The surface this binder covers is largely a hydrophobic helical face with a few charges around its rim. It belongs to a bacterial response regulatory domain-containing protein, and the binder is a 68-residue, three-helix minibinder.

Here is the target: MSDTSSIRILTVDDHKMFREGLAMVLATQPDMDLVAQATNGREAIQQFRQHRPDITLMDLQMPEMNGLQAMVAIRKEFPDAKIIILTTYESDVGDALKLGARAYLLKTQLDKELLGTIRAVQAGPGS

And here is the starting binder: MDYIFKLIKLIIKKVSKIGMTPKTKEKVYKRMKKFFKDLKPDGEDDEEFEEAKRWLEFIEKILEAIEQ

This is the structural model for those sequences.
Amino acid sequence: MSDTSSIRILTVDDHKMFREGLAMVLATQPDMDLVAQATNGREAIQQFRQHRPDITLMDLQMPEMNGLQAMVAIRKEFPDAKIIILTTYESDVGDALKLGARAYLLKTQLDKELLGTIRAVQAGPGS
Amino acid sequence: MDYIFKLIKLIIKKVSKIGMTPKTKEKVYKRMKKFFKDLKPDGEDDEEFEEAKRWLEFIEKILEAIEQ
């Protein structure tokens, strides 16, 4: 493995306990580096500008600016941003994909799907 | 919350793997201490909070056991 190829991750979620749980899961993986955390959509945009992460895990349901709005704003400034939407509800999937999410994950499936999805999105099509 | 406990179970699974490097141990330990601090200071007294605390203490014991 290349010594400079850690996947740099931003997490965006307003739920403190869930946000820290994500941080611990990512910490167990030597090829992943949580470079920033944000608690709302406006902070997410600021942290993206500052840290330029490889992957952004974006909670959909946040007060004031929801995750779709934050994703659209980030992608307007950074068209290549790789954003994975996290949601409780499958009904949100269509809008997320139409607006440019690279993947979506149901929060109830994170134990099985999170780490693989991060790696697949980082690797890009055909990996 | 059900999906928070699923994350905790995933953490336990990954922490229990043989071959965790000292760098990875330090990353997990740092995040666990932050999580523990955030979980506790405001007096959340319900059953969910206390169970999460027990699981985090279990993770800490695992990390200490593999510290050598």

Every structure and every change in binding we discuss is computed, not measured.

At the outset, the binder's first two helices lie across the target's stretch from Lys16 to Thr28, with the first also reaching Lys107 to Asp111. We compare each variant with the incumbent, the best design so far.

We begin in the binder's second helix, with Lys27 to Gln. The change is predicted to hurt binding. Lysine rests against the target's Ala27 and hydrogen bonds to the backbone of its Gln29 and Met32. Shorter, uncharged glutamine may not sustain those bonds, though the variant has no reliable pose to inspect. We keep the starting design.

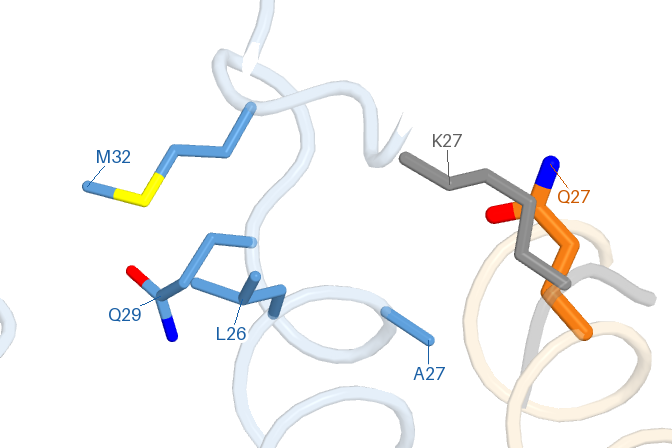
Lys27 to Gln near the target's Ala27, Gln29 and Met32, with the old side chain gray, the new one orange and target residues blue. Only one of the repeated predictions is pictured each time, with dashes for its possible hydrogen bonds; some don't hold up in repeat predictions, and the text doesn't count them.

Further along that helix, we try Asp38 to Val. Predicted binding improves greatly. Aspartate touches the target's Lys16 but puts a negative charge close to its Glu20. Valine contacts both, so the likely benefit is replacing repulsion with a snug, uncharged surface. This variant becomes the incumbent.

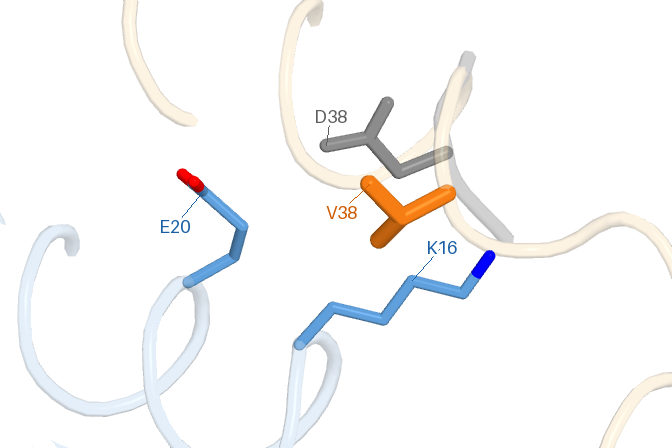
Asp38 to Val beside the target's Lys16 and Glu20.

One turn back, we take Phe35 to Asn. Benchmarked against the incumbent, this variant ranks far lower for predicted binding. The phenyl ring covers the target's Met17, Glu20, Gly21 and Met24, whereas asparagine yields no trustworthy pose. A small polar group is presumably a poor substitute on this mostly nonpolar patch, and Phe35 stays.

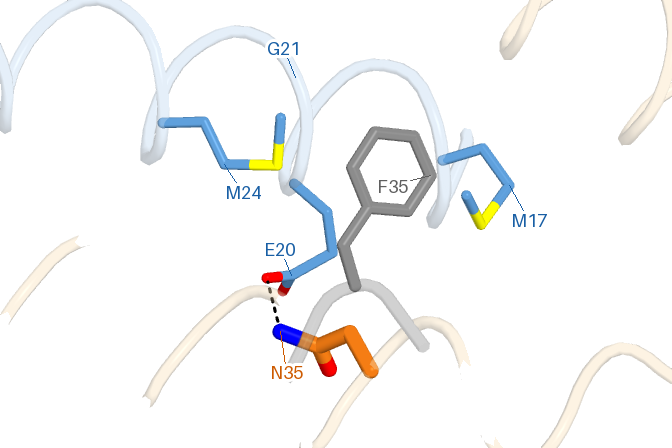
Phe35 to Asn, with the target's Met17, Glu20, Gly21 and Met24.

Now we combine Lys6 to Arg, Lys27 to Glu and Leu39 to Arg. With these in place, the binder is predicted to underperform the incumbent badly. The original residues respectively bond to the target's Thr108 backbone, bond to its Gln29 and Met32 backbone, and touch its Met17. Glutamate cannot donate those hydrogen bonds, and arginine brings charge to a greasy contact. Without a dependable pose or separate tests we cannot apportion blame, and we discard all three.

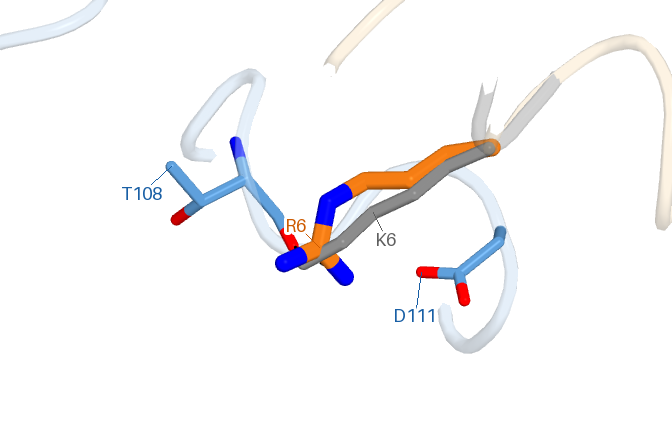
Lys6 to Arg near the target's Thr108 and Asp111.

Next come Tyr3 to Asp, Ile11 to Met and Arg31 to Leu. These changes are predicted to hurt binding severely. Position 3 leaves the target's Phe18 and Lys107, and position 11 leaves its Met24 and Val25. Leucine retains arginine's contacts with the target's Ala23 and Met24, but not the salt bridge to Glu20 or the hydrogen bond to Gln37. The binder shifts and engages its third helix, apparently without making up the losses, so the incumbent stands.

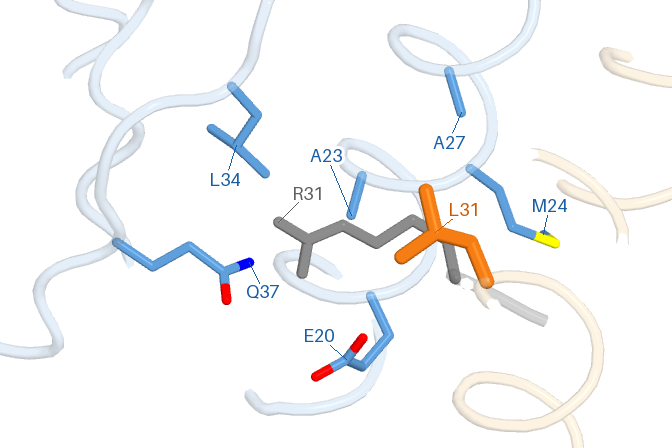
Arg31 to Leu near the target's Glu20, Ala23, Met24 and Gln37.

We turn to Ile4 to Val, Leu39 to Tyr and Leu56 to Arg. Modelled binding deteriorates sharply. Valine keeps the target's Phe18 but loses Met17, while tyrosine keeps Met17 and adds Lys16. Arginine gives up leucine's contact with the target's Met24, as does the binder's Arg31. Weaker cover of that methionine may matter, but no mutation is isolated, and none is kept.

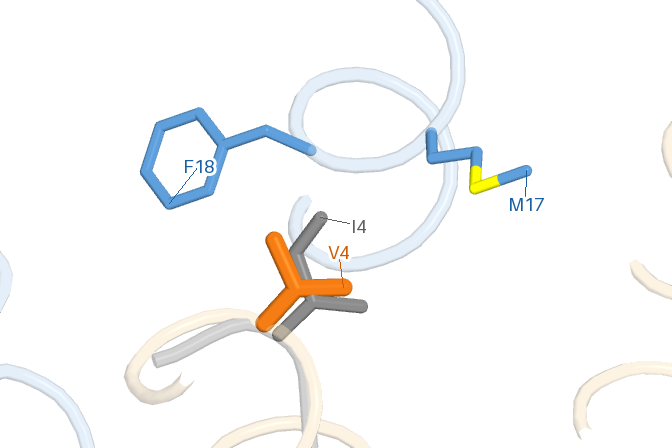
Ile4 to Val beside the target's Met17 and Phe18.

At the same first-helix position, we try Ile4 to His. Against the incumbent, this ranks higher for predicted binding. Isoleucine touches the target's Met17 and Phe18, yet histidine makes no lasting contact. Instead the binder repositions: its Tyr3 and Lys6 lose contacts, its Arg31 gains the target's Ala27, and its Glu51, in the third helix, meets Met17 and bonds to the Phe18 backbone. Removing a hydrophobic anchor plausibly favors this other arrangement. We carry His4 forward with Val38.

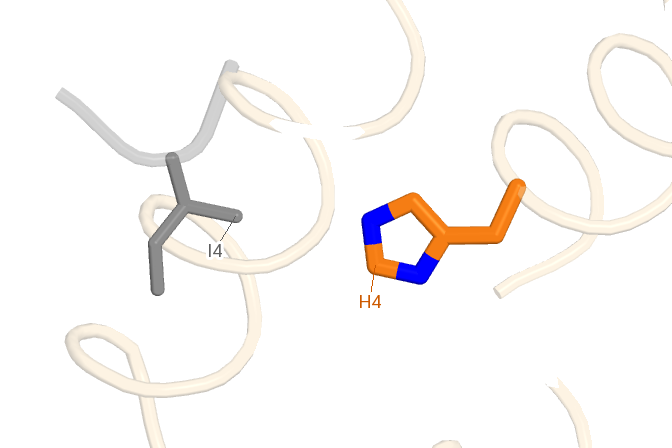
Ile4 to His, with the old binder laid onto the new pose and no target residue close enough to draw.

Still in the first helix, we change Leu10 to Phe. With this in place, the binder is expected to fall far short of the incumbent. Leucine has no stable contact here, while phenylalanine reaches the target's Val25, Leu110, Asp111, Leu114 and Leu115. But the pose moves, the binder's Tyr3 returns, and its Glu51, Ala52 and Trp55 lose interactions with the target's Met17 or Phe18. In this sequence, the ring seems to draw the first helix in at the third's expense. We set the variant aside.

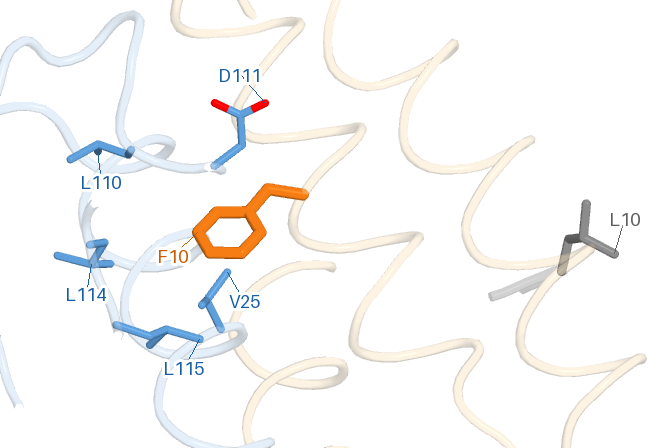
Leu10 to Phe near the target's Val25, Leu110, Asp111, Leu114 and Leu115, with the old binder laid onto the new pose.

Toward the binder's C terminus, we combine Ala52 to Ile, Ile62 to Val and Ile66 to Thr. The changes are predicted to hurt binding. Position 52 still meets the target's Met17, and position 66 still grazes Thr28. Valine at 62 keeps Thr28 but loses Val25 and Leu115. The binder's Phe35 also loses the target's Met17, and Glu51 its backbone bond. A poorer fit along the third helix is plausible, though no single cause is established, and the incumbent stays.

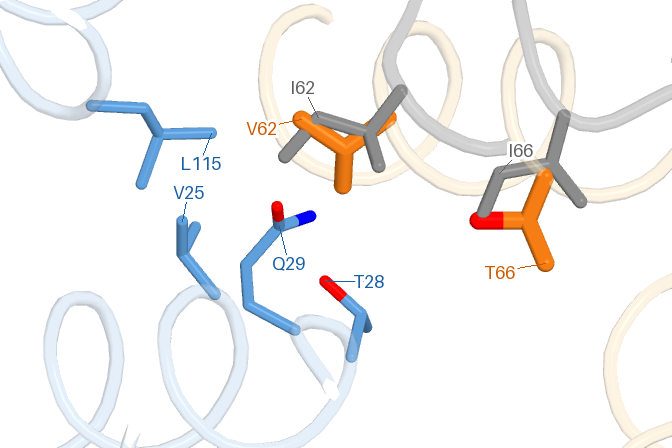
Ile62 to Val and Ile66 to Thr, with the target's Val25, Thr28, Gln29 and Leu115.

Back in the second helix, we try Arg31 to Lys. Predicted binding deteriorates greatly, and no credible pose emerges. Arginine forms a salt bridge with the target's Glu20 while lying along Ala23, Met24 and Ala27. Lysine preserves the charge, which suggests that arginine's reach and broad, flat tip matter too. We retain Arg31.

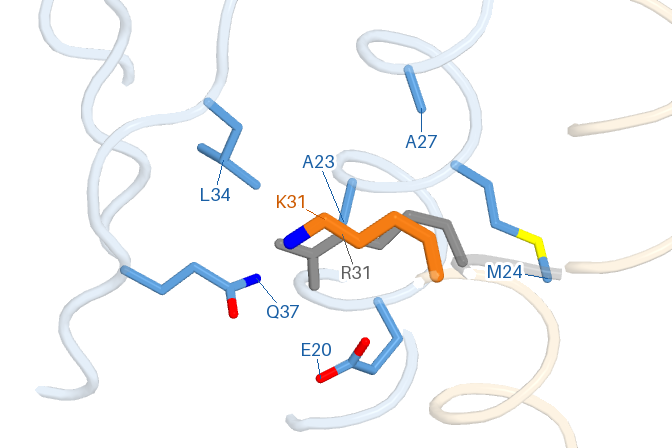
Arg31 to Lys near the target's Glu20, Ala23, Met24 and Ala27.

Now Leu10 to Phe returns, alongside Lys14 to Leu and Lys23 to Arg. Compared with the incumbent, this variant ranks higher for predicted binding. None of these positions holds a steady target contact before or after. Elsewhere, the binder's Leu39 gains the target's Met17 and its Glu51 gains contact with Phe18. The contacts do not explain how, but Phe10 evidently behaves differently in this company. All three mutations enter the incumbent together.

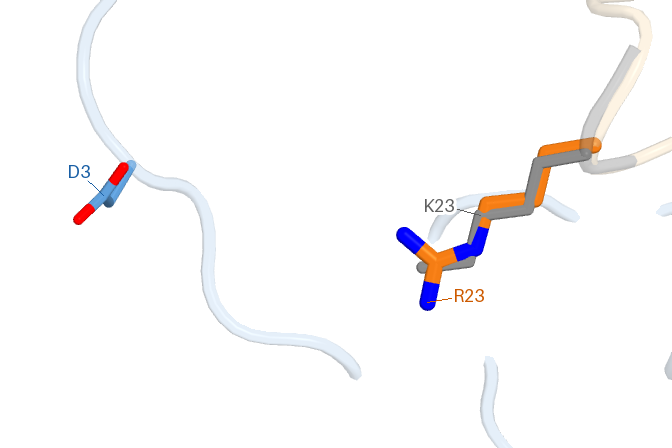
Lys23 to Arg, with the target's Asp3.

Early in the third helix, we change Asp46 to Phe. With it in place, the binder is predicted to underperform the incumbent. Neither side chain engages the target, yet the pose shifts: the binder's Tyr3 comes back, while its Glu48 and Glu51 leave the target's Met17 and the Phe18 backbone bond goes. Aspartate often stabilizes the start of a helix, so the effect may be indirect. Asp46 stays.

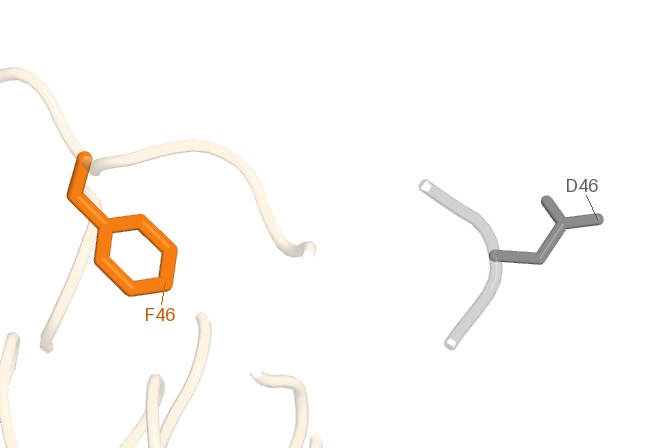
Asp46 to Phe, with the old binder laid onto the new pose and no target residue near enough to show.

We revisit the second helix with Phe35 to Tyr. This change is predicted to hurt binding greatly, and it leaves the pose uncertain. Phenylalanine fits against the target's Met17, Glu20, Gly21 and Met24. Tyrosine adds just a hydroxyl, which may lack room or a bonding partner there. We keep phenylalanine.

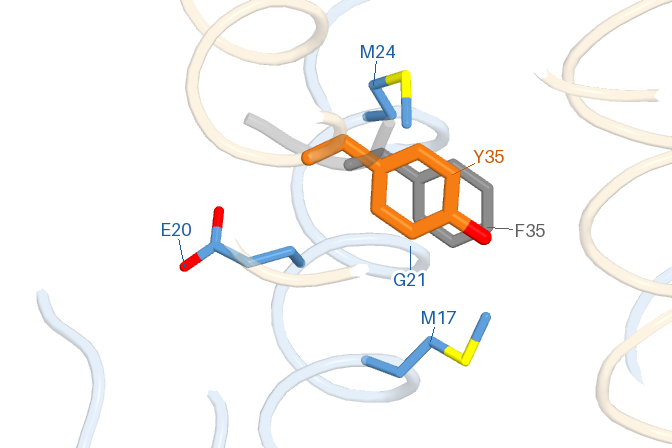
Phe35 to Tyr beside the target's Met17, Glu20, Gly21 and Met24.

Next we combine Ile11 to Val, Arg31 to His and Glu60 to Lys. Computed binding deteriorates sharply. Valine gains the target's Met24 and Val25, and position 60 remains out of contact. Histidine trades the salt bridge to the target's Glu20 for a hydrogen bond and keeps Ala23, but loses Met24 and Ala27. Again the binder's Tyr3 returns as its Glu48 and Glu51 withdraw. This fits a need for Arg31 without isolating it, and the incumbent holds.

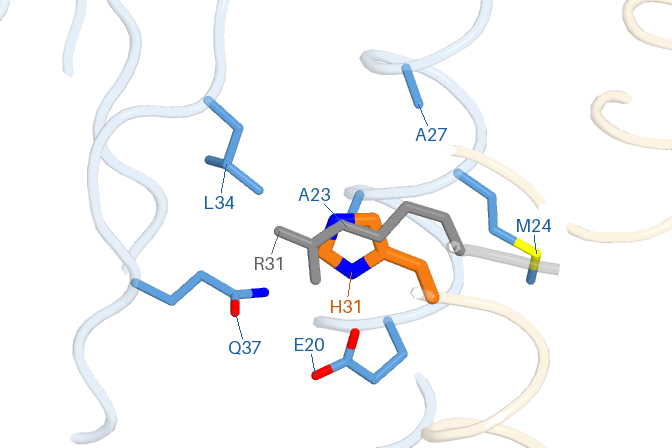
Arg31 to His near the target's Glu20, Ala23, Met24 and Ala27.

We then put Phe35 to Tyr together with Gly43 to Ile and Phe58 to Ile. Benchmarked against the incumbent, the variant ranks far lower for predicted binding. In a shifted pose, tyrosine keeps the target's Met17, Glu20 and Met24 but loses Gly21. Isoleucine at 43, in a loop, only brushes Met17. Position 58 gives up the target's Val25, Leu110, Asp111 and Leu114 entirely. Tyrosine is damaging alone, so we cannot tell what the other two cost. None is carried forward.

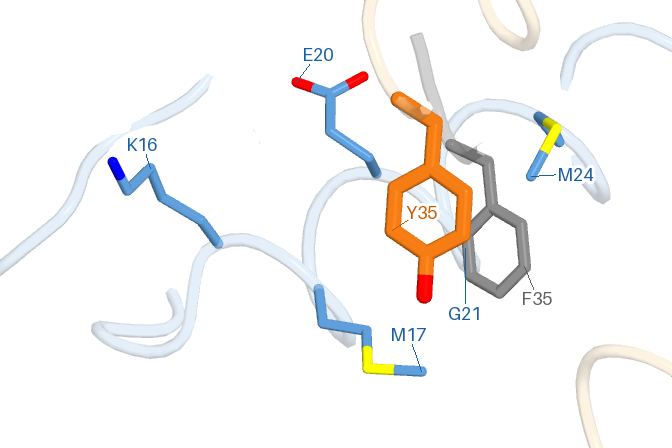
Phe35 to Tyr among the target's Lys16, Met17, Glu20, Gly21 and Met24.

We also try Lys34 to Glu, Leu39 to Val and Glu51 to Asp. With these in place, the binder is expected to underperform the incumbent. Position 34 only skims the target's Glu20 either way, though it now has a like charge. Valine hardly reaches the target's Met17, and aspartate keeps Met17 but loses Phe18, backbone bond included. The shorter side chains may lack reach, although their effects are not separated, and we keep the incumbent.

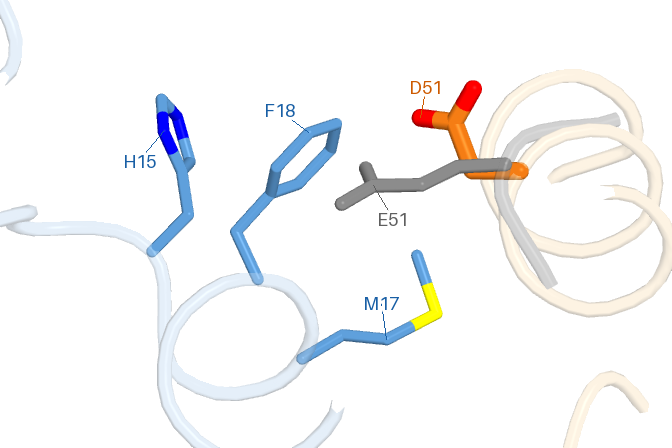
Glu51 to Asp beside the target's His15, Met17 and Phe18.

Our best design therefore carries Ile4 to His, Leu10 to Phe, Lys14 to Leu, Lys23 to Arg and Asp38 to Val. It ranks far above the start for predicted binding, with a confidently modelled interface built on its second and third helices.

Its sequence is: MDYHFKLIKFIIKLVSKIGMTPRTKEKVYKRMKKFFKVLKPDGEDDEEFEEAKRWLEFIEKILEAIEQ

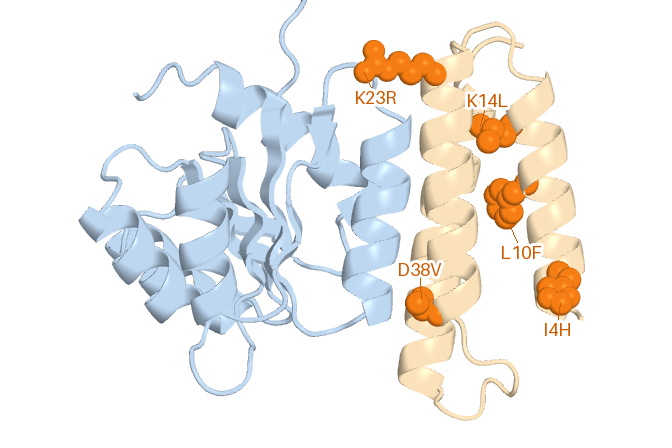
The final complex, with the target pale blue, the binder pale orange and side chains that differ from the start as orange spheres.

So what does this target want? In the binder's second helix, the predictions favor phenylalanine at 35 over the target's Met17, Gly21 and Met24, arginine at 31 paired with its Glu20, and a small nonpolar residue at 38 beside that glutamate. These have the clearest support, from single mutations.

In the third helix, they favor a design whose aromatic Trp55 and Phe58, with nonpolar Ile62, cover the target's patch of Phe18, Leu22, Val25, Leu110 and Leu114. Around it, the binder's Glu48 bonds to the target's His15, Glu51 to the Phe18 backbone and Lys61 to Asp111, while the binder's loop residue Leu39 leans on Met17. None of these binder residues is tested alone.

The predictions argue against negative charge at binder position 38, polar groups at 35, even a like-charged replacement at 31, and, more tentatively, shorter side chains at 39, 51 and 62. Once the third helix is seated, they also disfavor mutations that bring the first helix back in its place, however attractive the new contacts look.